# Substitutions in a nanobody designed against a YokE-like PH domain-containing protein

The target is a YokE-like PH domain-containing protein from unclassified Butyrivibrio, possibly a single domain of it.

Target sequence: MAKVGPELMNEMLNPLLQNGETYEAAAYAELTPKFPIMMYFGALGALLGGAPRPCFIGLTQSKINYVIFGGLKNDKIMGTGSINLNEITKVKISDKLFVKRAAIKVEKKKTVFSIRKKLKNIPDQERSLQIIIDRLSALSESLKKTA

Starting nanobody, numbered sequentially along the chain: EVQLQASGGGLVQAGGSLRLSCAASGRTFSLLGMAWFRQAPGKEREFVTAILLRTGSTSYTDSVKGRFTISRDNAKNTVYLEMNSLKPEDTAVYYCATPNGRIFILGAGPGAMDYWGQGTQVTVSS

Predicted structure:
């Protein structure tokens, strides 16, 4: 069974690295689709509704990269994204029972990840989550002081 | 700010081939993907194909699968559309486009695109 695990995560995230970058953390998450769903996901997205999209996220020195995947074997890349940390204008982190939710705003656009606290097939998930959340929390505090 | 320049259109007979180019300039290091759309007279702009620039992953509308190939040359900031086995129904103005967002979805419609090249006319005679 093609499993959501470290090998697949590295295979999907590594091509997004640019010169000299490395991932400080990488984790499984789910992207909450924001409107308009038809504009970004087309007719297939309308069929699936607003269901969360599985993704891998990776934190580099300057960015959060992410790969949205799907398909019957969870091995088909459906899209990619990248958020420059220095362009973030607001971060809100919410602690839920099984996930931490990170709402990240760049200008008028919001990206929302629900990052699982634990995953059986990704032993480093909990550590990676903490690294990502610590970085986003520090950024959130910095943005409050300059606002 | 990204500027897109589409070129390579022309008049060909059915069964012929053309190669379109979309060259990007400006803030190209942030580009995630490129899509081709086409618009026939009196029709809405429709998705043809797209490529994710970092992974090479592609998507094609059903009517062009097996005949069209999208490819990339990241060193030149250029995306290509090889069109083979052309049919009269492929006649359209072809546009390349990319979003000004932090996400690119393969198969996204024209409303998701913020930067558009000028069109290049493809005419396929029978």
């Amino acid at each position: 069974m093609a499993k959501v695990g470290p090998e697949l995560m590295n295979e999907m995230l590594n091509p997004l690295l640019q010169n000299g970058e490395t991932y400080e953390a990488a984790a499984y998450a789910e992207l909450t689709p924001k409107f308009p769903i038809m504009m970004y996901f087309g007719a297939l997205g309308a069929l699936l509704g607003g269901a969360p999209r599985p993704c891998f996220i990776g934190l580099t020195q300057s960015k959060i990269n992410y790969v949205i995947f799907g398909g019957l074997k969870n091995d088909k890349i459906m899209g990619t994204g990248s958020i420059n940390l220095n362009e973030i204008t607001k971060v809100k982190i919410s602690d839920k029972l099984f996930v931490k939710r990170a709402a990240i705003k760049v200008e008028k656009k919001k990206t929302v990840f629900s990052i699982r606290k634990k995953l059986k097939n990704i032993p480093d998930q909990e550590r990676s989550l903490q690294i990502i959340i610590d970085r986003l929390s520090a950024l959130s505090e910095s943005l409050k002081k300059t606002a | 700010e990204v500027q897109l320049q589409a070129s390579g259109g022309g008049l060909v007979q059915a069964g012929g081939s053309l190669r379109l180019s979309c060259a990007a300039s400006g803030r190209t290091f942030s580009l995630l993907g490129m899509a081709w759309f086409r618009q026939a007279p009196g029709k809405e702009r429709e998705f043809v194909t797209a490529i994710l620039l970092r992974t090479g992953s592609t998507s094609y509308t059903d009517s062009v699968k097996g005949r069209f190939t999208i490819s990339r040359d990241n060193a030149k900031n250029t995306v290509y559309l090889e069109m083979n086995s052309l049919k009269p129904e492929d006649t359209a103005v072809y546009y390349c486009a990319t979003p000004n967002g932090r996400i690119f979805i393969l198969g996204a419609g024209p409303g998701a695109m913020d930067y558009w090249g000028q069109g290049t006319q493809v005419t396929v005679s029978s």

All structures and binding outcomes described here are computed predictions, not experimental measurements.

## Step 1: A108V and G109R

Substituting A108V and G109R in the binder's CDR3 gives a design that ranks worse than the start, which remains the running best. A108 originally rests against target Y40, while G109 only grazes target M39. The variant has no reliably predicted pose. Both substitutions add bulk, so crowding is plausible, but their effects cannot be separated.

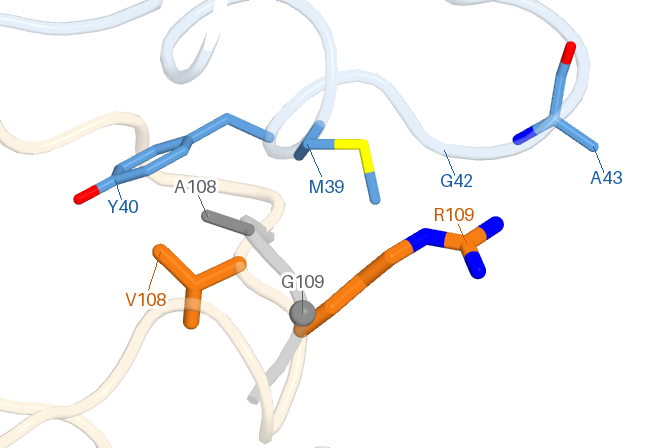
A108V and G109R near target M39, Y40, G42 and A43, with old side chains gray, new ones orange and target residues blue. These views use one predicted model apiece and draw its polar contacts as dashes; the text goes by what most predictions agree on, which may be fewer bonds.

## Step 2: I105P

With I105P in CDR3, the design ranks far worse and is discarded. The isoleucine lies against the target's helical aromatic residues Y40 and F41, whereas the proline variant cannot be placed with confidence. The binder's flanking F104 and L106 form backbone hydrogen bonds with target T80 and M78. Proline lacks an amide hydrogen and restricts the backbone, so it may disrupt this strand-like pairing.

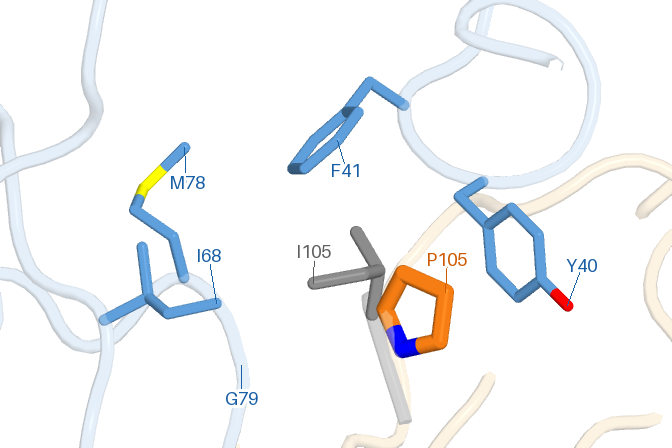
I105P laid onto the earlier pose, near target Y40, F41, I68, M78 and G79.

## Step 3: L52F

The CDR2 substitution L52F ranks far worse, so leucine stays. L52 sits against target G79, on the strand that CDR3 pairs with, and no dependable pose emerges with phenylalanine. Because glycine has no side chain, the binder approaches the target backbone closely here, and a rigid ring may fit that space poorly.

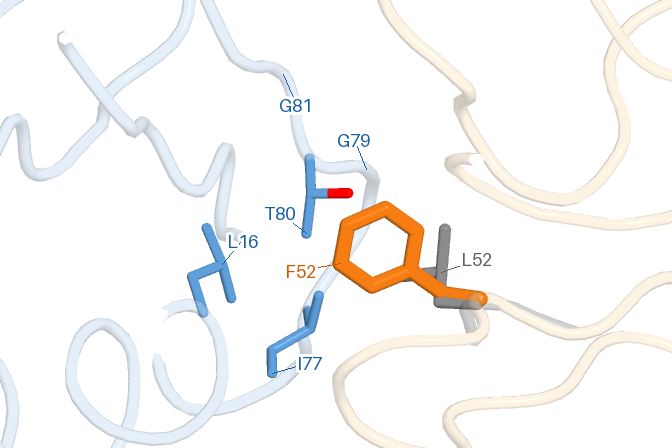
L52F laid onto the earlier pose, near target L16, I77, G79, T80 and G81.

## Step 4: L52S and I105N

Together, L52S in CDR2 and I105N in CDR3 rank far worse, and neither is kept. Polar groups replace the hydrophobic side chains that cover target G79 and target Y40 and F41, respectively. The resulting pose is uncertain. Lost nonpolar packing is a reasonable explanation, although either substitution could account for most of the decline.

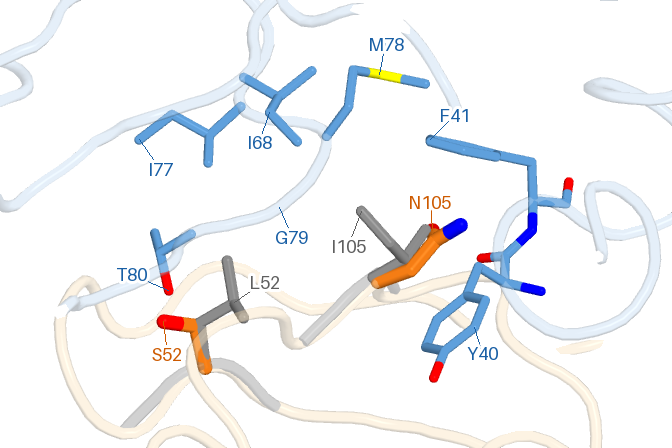
L52S and I105N laid onto the earlier pose, near target Y40, F41, I77, G79 and T80.

## Step 5: I105D

I105D ranks about the same as the running best and is not adopted. The aspartate in CDR3 still touches target Y40, gives up F41 and forms a salt bridge with target R53. The ion pair may compensate for the lost packing. Position 105 therefore need not be hydrophobic, which supports a backbone explanation for the proline result.

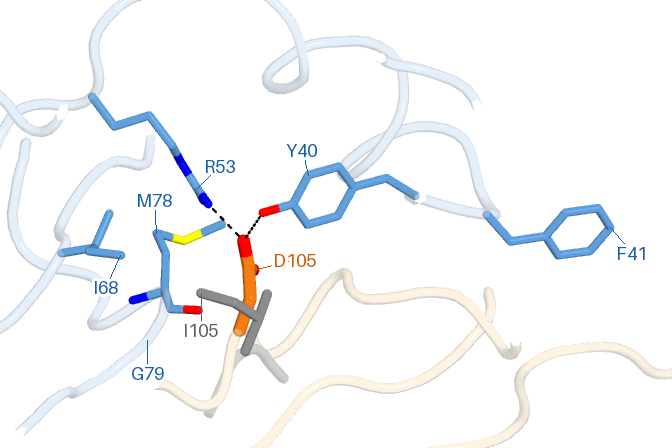
I105D with target Y40, F41, R53, I68, M78 and G79.

## Step 6: I105P and L106D

The CDR3 pair I105P and L106D ranks far worse and is dropped. With no credible pose, neither the packing of position 105 on target Y40 and F41 nor the backbone bond from position 106 to target M78 can be traced. Proline alone has a similar outcome, so this step shows only that L106D does not rescue it.

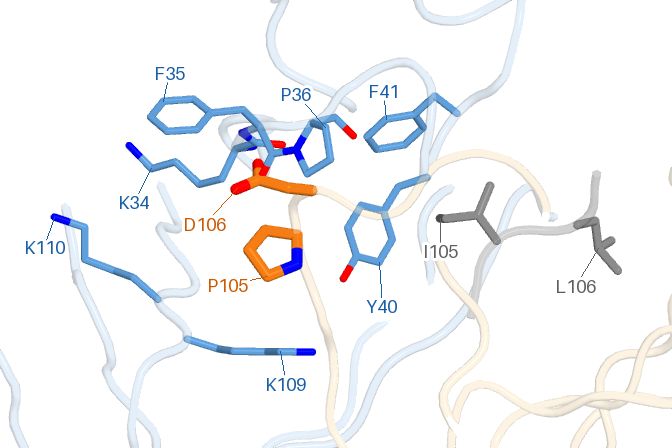
I105P and L106D laid onto the earlier pose, near target K34, F35, P36, Y40 and F41.

## Step 7: S57H

After S57H in CDR2, the ranking is essentially unchanged, and serine is retained. Histidine touches target I77, as serine does. Elsewhere, binder F29 loses its backbone hydrogen bond to target Q18, binder T55 leaves target I77, and binder R102 no longer packs against target S82. Position 57 appears to have room for a larger residue, though size alone brings no advantage.

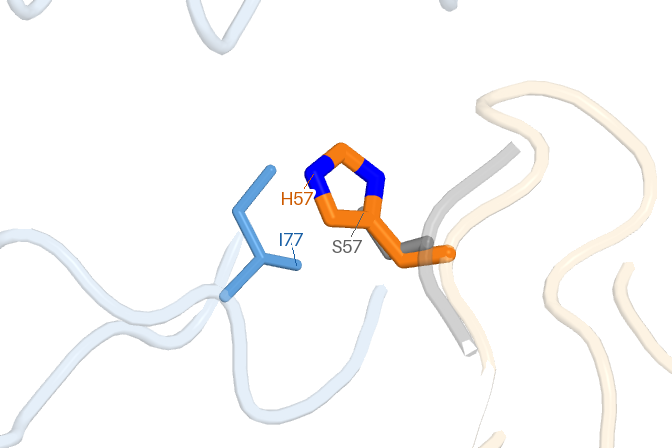
S57H beside target I77.

## Step 8: S57R

Placing arginine at the same position, S57R, ranks far worse and is rejected. The serine contact with target I77 gives way to a complex that cannot be modelled confidently. Since the mostly neutral histidine is tolerated, arginine's length or positive charge may be responsible, perhaps through repulsion from nearby target K76.

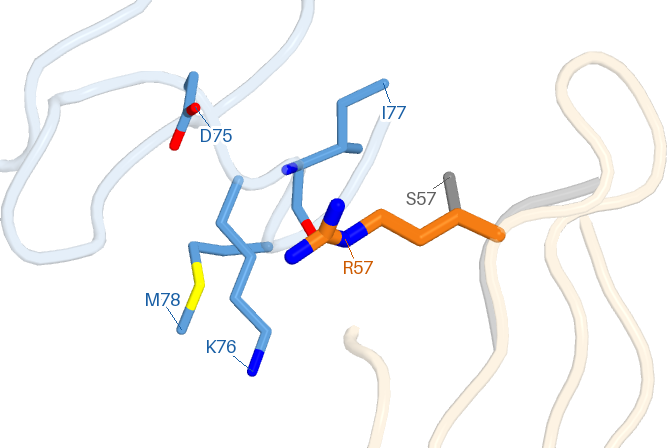
S57R laid onto the earlier pose, near target D75, K76, I77 and M78.

## Step 9: F29E and S57E

F29E in CDR1 combined with S57E in CDR2 ranks better, and this design becomes the running best. E57 maintains the contact with target I77, while E29 only brushes target Q18, to which F29 makes a backbone hydrogen bond. These contacts do not explain the gain. Added negative charge may suit this lysine-rich target, consistent with the S57R result, but neither glutamate can be credited individually.

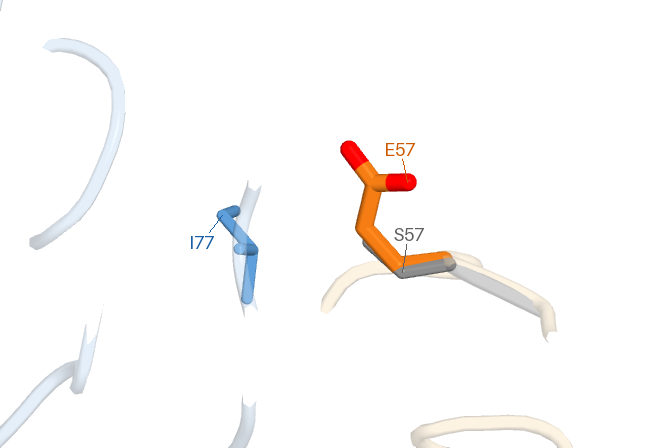
S57E beside target I77.

## Step 10: L52Y

On this new background, L52Y ranks far worse and is set aside. As with phenylalanine, replacing the CDR2 leucine that covers target G79 leaves no trustworthy pose. Tyrosine's hydroxyl offers no remedy, which suggests that the ring itself is ill suited to the site.

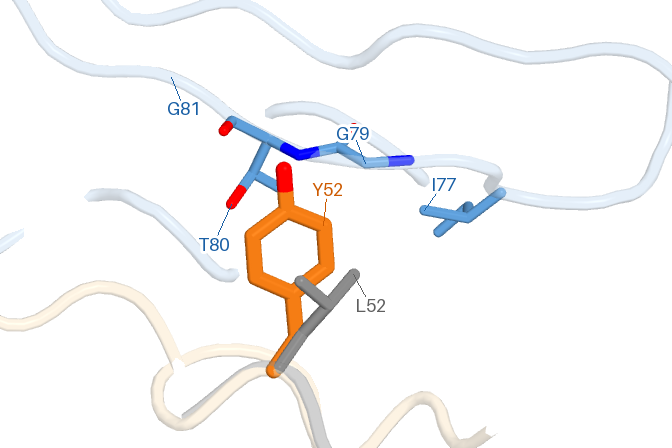
L52Y laid onto the earlier pose, near target I77, G79, T80 and G81.

## Step 11: T55V

The design carrying T55V in CDR2 ranks better and takes over as the running best. In the preceding design, threonine makes only glancing contact with target P15, L16 and T80, whereas valine packs against P15, I77 and T80. The two side chains have similar shapes, but valine has a methyl in place of the hydroxyl, which probably suits this largely nonpolar patch between helix and strand. Binder E29 also gains a backbone hydrogen bond to target Q18, while binder R102 loses one to target Y66.

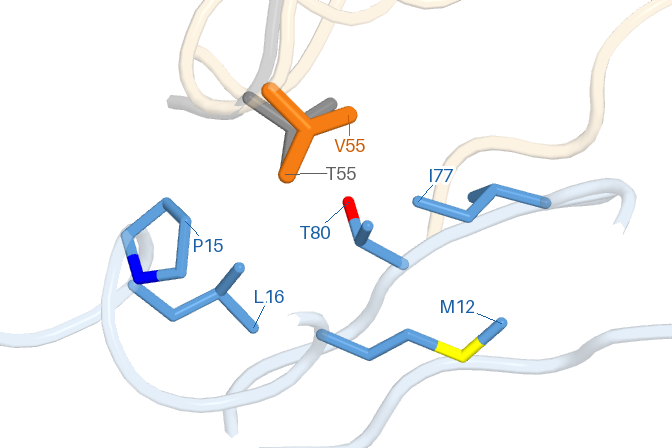
T55V among target M12, P15, L16, I77 and T80.

## Step 12: E29H

E29H in CDR1 ranks about level with the running best, so glutamate stays. Histidine scarcely reaches target Q18, and the backbone hydrogen bond there disappears. In CDR3, binder N100 gains a hydrogen bond to target K109, and binder R102 recovers its bond to target Y66. These changes may offset one another, and the negative charge at position 29 seems dispensable.

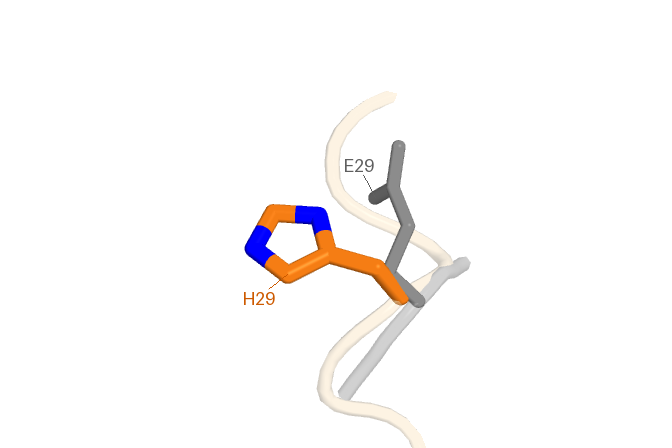
E29H, with no target residue close enough to be drawn.

## Step 13: L52F

Introduced into the current running best, L52F ranks far worse and is not carried forward. This time the pose can be examined. Leucine contacts target G79 and T80, and phenylalanine adds I77, but binder V55 loses its packing on target T80 and binder L106 its packing on target M78. The ring seems to make room for itself at its neighbours' expense, an interpretation that fits all the aromatic substitutions at this position.

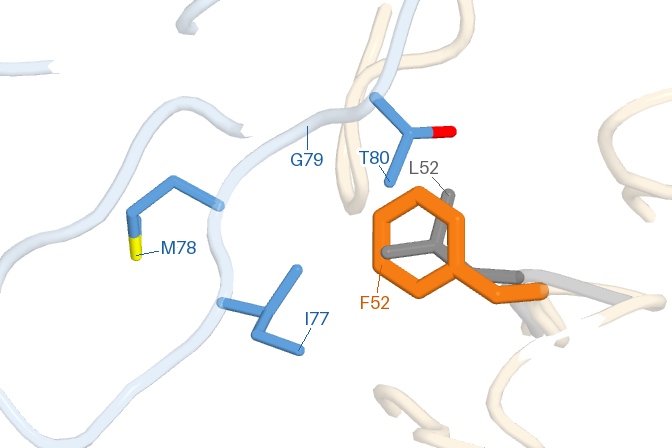
L52F with target I77, M78, G79 and T80.

## Step 14: L32F and R102Q

Combining L32F in CDR1 with R102Q in CDR3 ranks far worse, leaving the running best unchanged. L32 rests on target G81, whereas F32 lies against S82 instead. Q102 keeps the backbone pairing with target S82 and packs against it, but lacks arginine's salt bridge to target E87 and its contact with V106. The binder also loses the bond from E29 to target Q18 and the packing of I103 on target Y40. This step alone cannot assign the decline to either substitution.

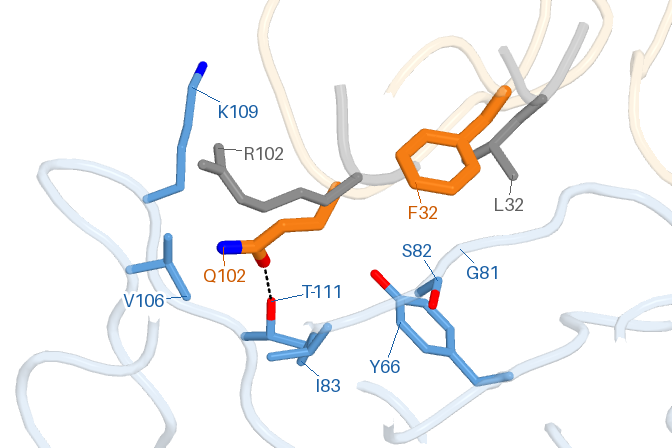
L32F and R102Q with target Y66, G81, S82, I83, V106 and K109.

## Step 15: L32N

By itself, L32N in CDR1 ranks far worse and is discarded. Asparagine still touches target G81, and binder I105 gains contact with target I68. However, the binder's R54, E57 and I103 lose their packing on target Q18, I77 and Y40, respectively. Leucine's nonpolar shape over the glycine may help seat the other loops, a role that a polar amide fills poorly.

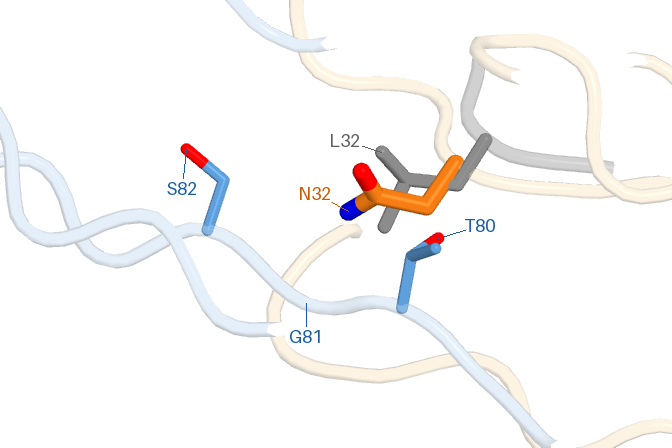
L32N beside target T80, G81 and S82.

## Step 16: R102Q

With L32 left intact, R102Q ranks better and becomes the running best. Arginine at this CDR3 position forms a salt bridge with target E87, but also lies close to the positively charged target K109. Glutamine preserves the backbone pairing with target S82 and the contact with V106, packs against I83 and K109, and adds a backbone hydrogen bond to Y66. Binder R27 now pairs with target E87, and binder N100 makes a backbone hydrogen bond to target K109.

Relief of charge repulsion is a likely contributor. The result also points to L32F as the damaging substitution in step 14.

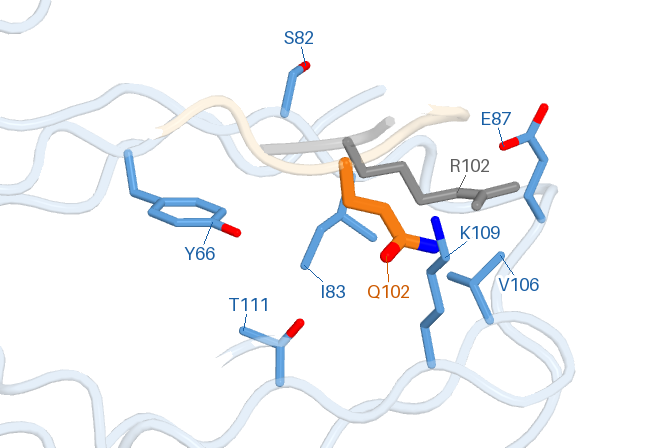
R102Q with target Y66, S82, I83, E87, V106 and K109.

## Step 17: E29L and L32T

The CDR1 substitutions E29L and L32T rank far worse, and both are abandoned. L29 loses the backbone hydrogen bond to target Q18, and the shorter T32 leaves target G81, only skimming T80. Contacts from binder L52, V55 and Q102 to target T80, P15 and Y66, respectively, also disappear. L32T is the likelier cause, since position 29 tolerates other residues while every design lacking L32 fares badly, but it is not tested alone.

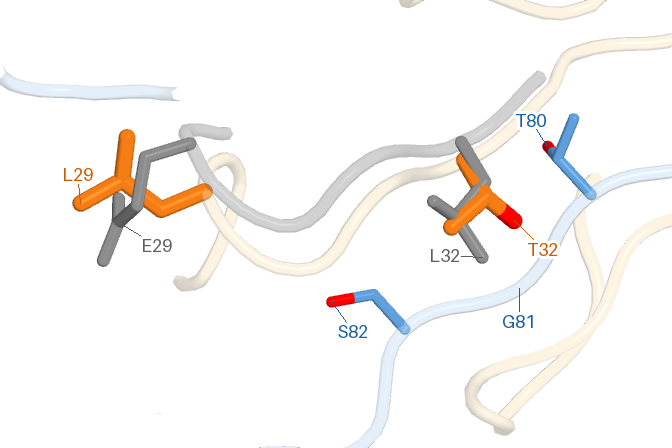
L32T and E29L, with target T80, G81 and S82.

## Step 18: P99D

P99D in CDR3 ranks better and is carried forward as the running best. Neither residue makes a persistent contact with the target. The binder even loses the R27 salt bridge to target E87 and the hydrogen bonds from N100 and Q102 to target K109 and Y66, so the contacts do not account for the improvement. A change in loop flexibility or overall charge is possible but unproven.

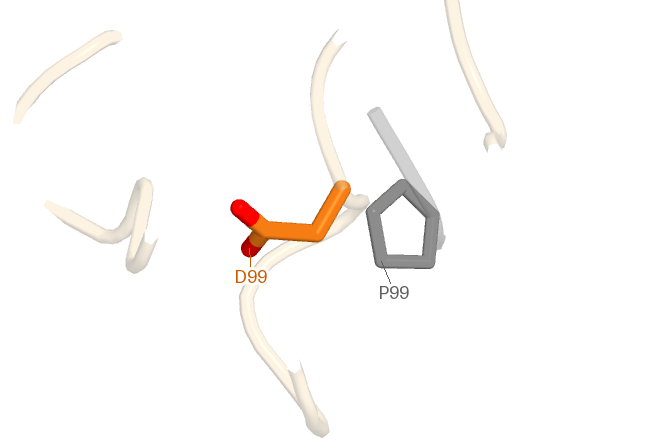
P99D, with no target residue close enough to be drawn.

## The resulting design and the target's preferences

The best design overall carries F29E, T55V, S57E, P99D and R102Q. It ranks far better than the start, and its interface is predicted with confidence.

Final sequence: EVQLQASGGGLVQAGGSLRLSCAASGRTESLLGMAWFRQAPGKEREFVTAILLRVGETSYTDSVKGRFTISRDNAKNTVYLEMNSLKPEDTAVYYCATDNGQIFILGAGPGAMDYWGQGTQVTVSS

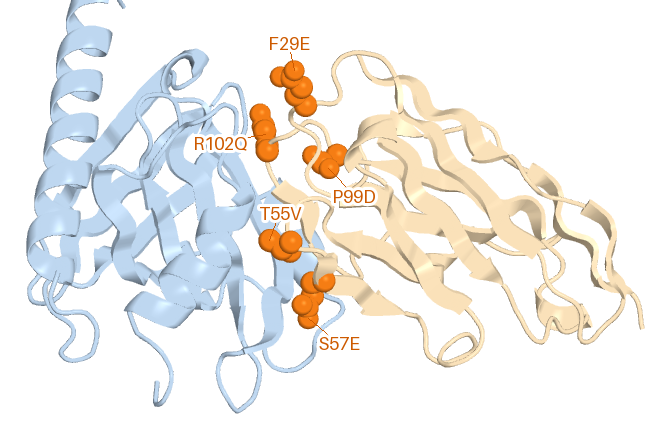
The whole final complex, with the target pale blue, the binder pale orange and side chains that differ from the start as orange spheres.

The predictions favor a CDR3 that runs along the target strand, with binder Q102, F104 and L106 pairing through the backbone with target S82, T80 and M78. Binder I103, I105, A108 and A112 surround target Y40, with I103 also reaching I37 and I105 reaching F41. Position 105 accepts isoleucine, or aspartate paired with target R53, but not proline. Enlarging positions 108 and 109 together is unfavorable.

The clearest side-chain preference is for leucine at binder positions 32 and 52, over target G81 and G79. Every design with an aromatic or polar replacement at either site ranks far worse, although some carry a second substitution. Nearby, binder position 55 favors nonpolar valine against target P15 and I77, and binder R54 contacts target L16 and Q18 throughout the start and final designs.

At the margins, the predictions favor neutral glutamine at binder position 102, near target K109, and aspartate at 99, for reasons that remain unclear. Glutamates at 29 and 57 help as a pair, although histidine serves about as well at 29. Arginine is best avoided at 57 and 102, both of which lie near a target lysine.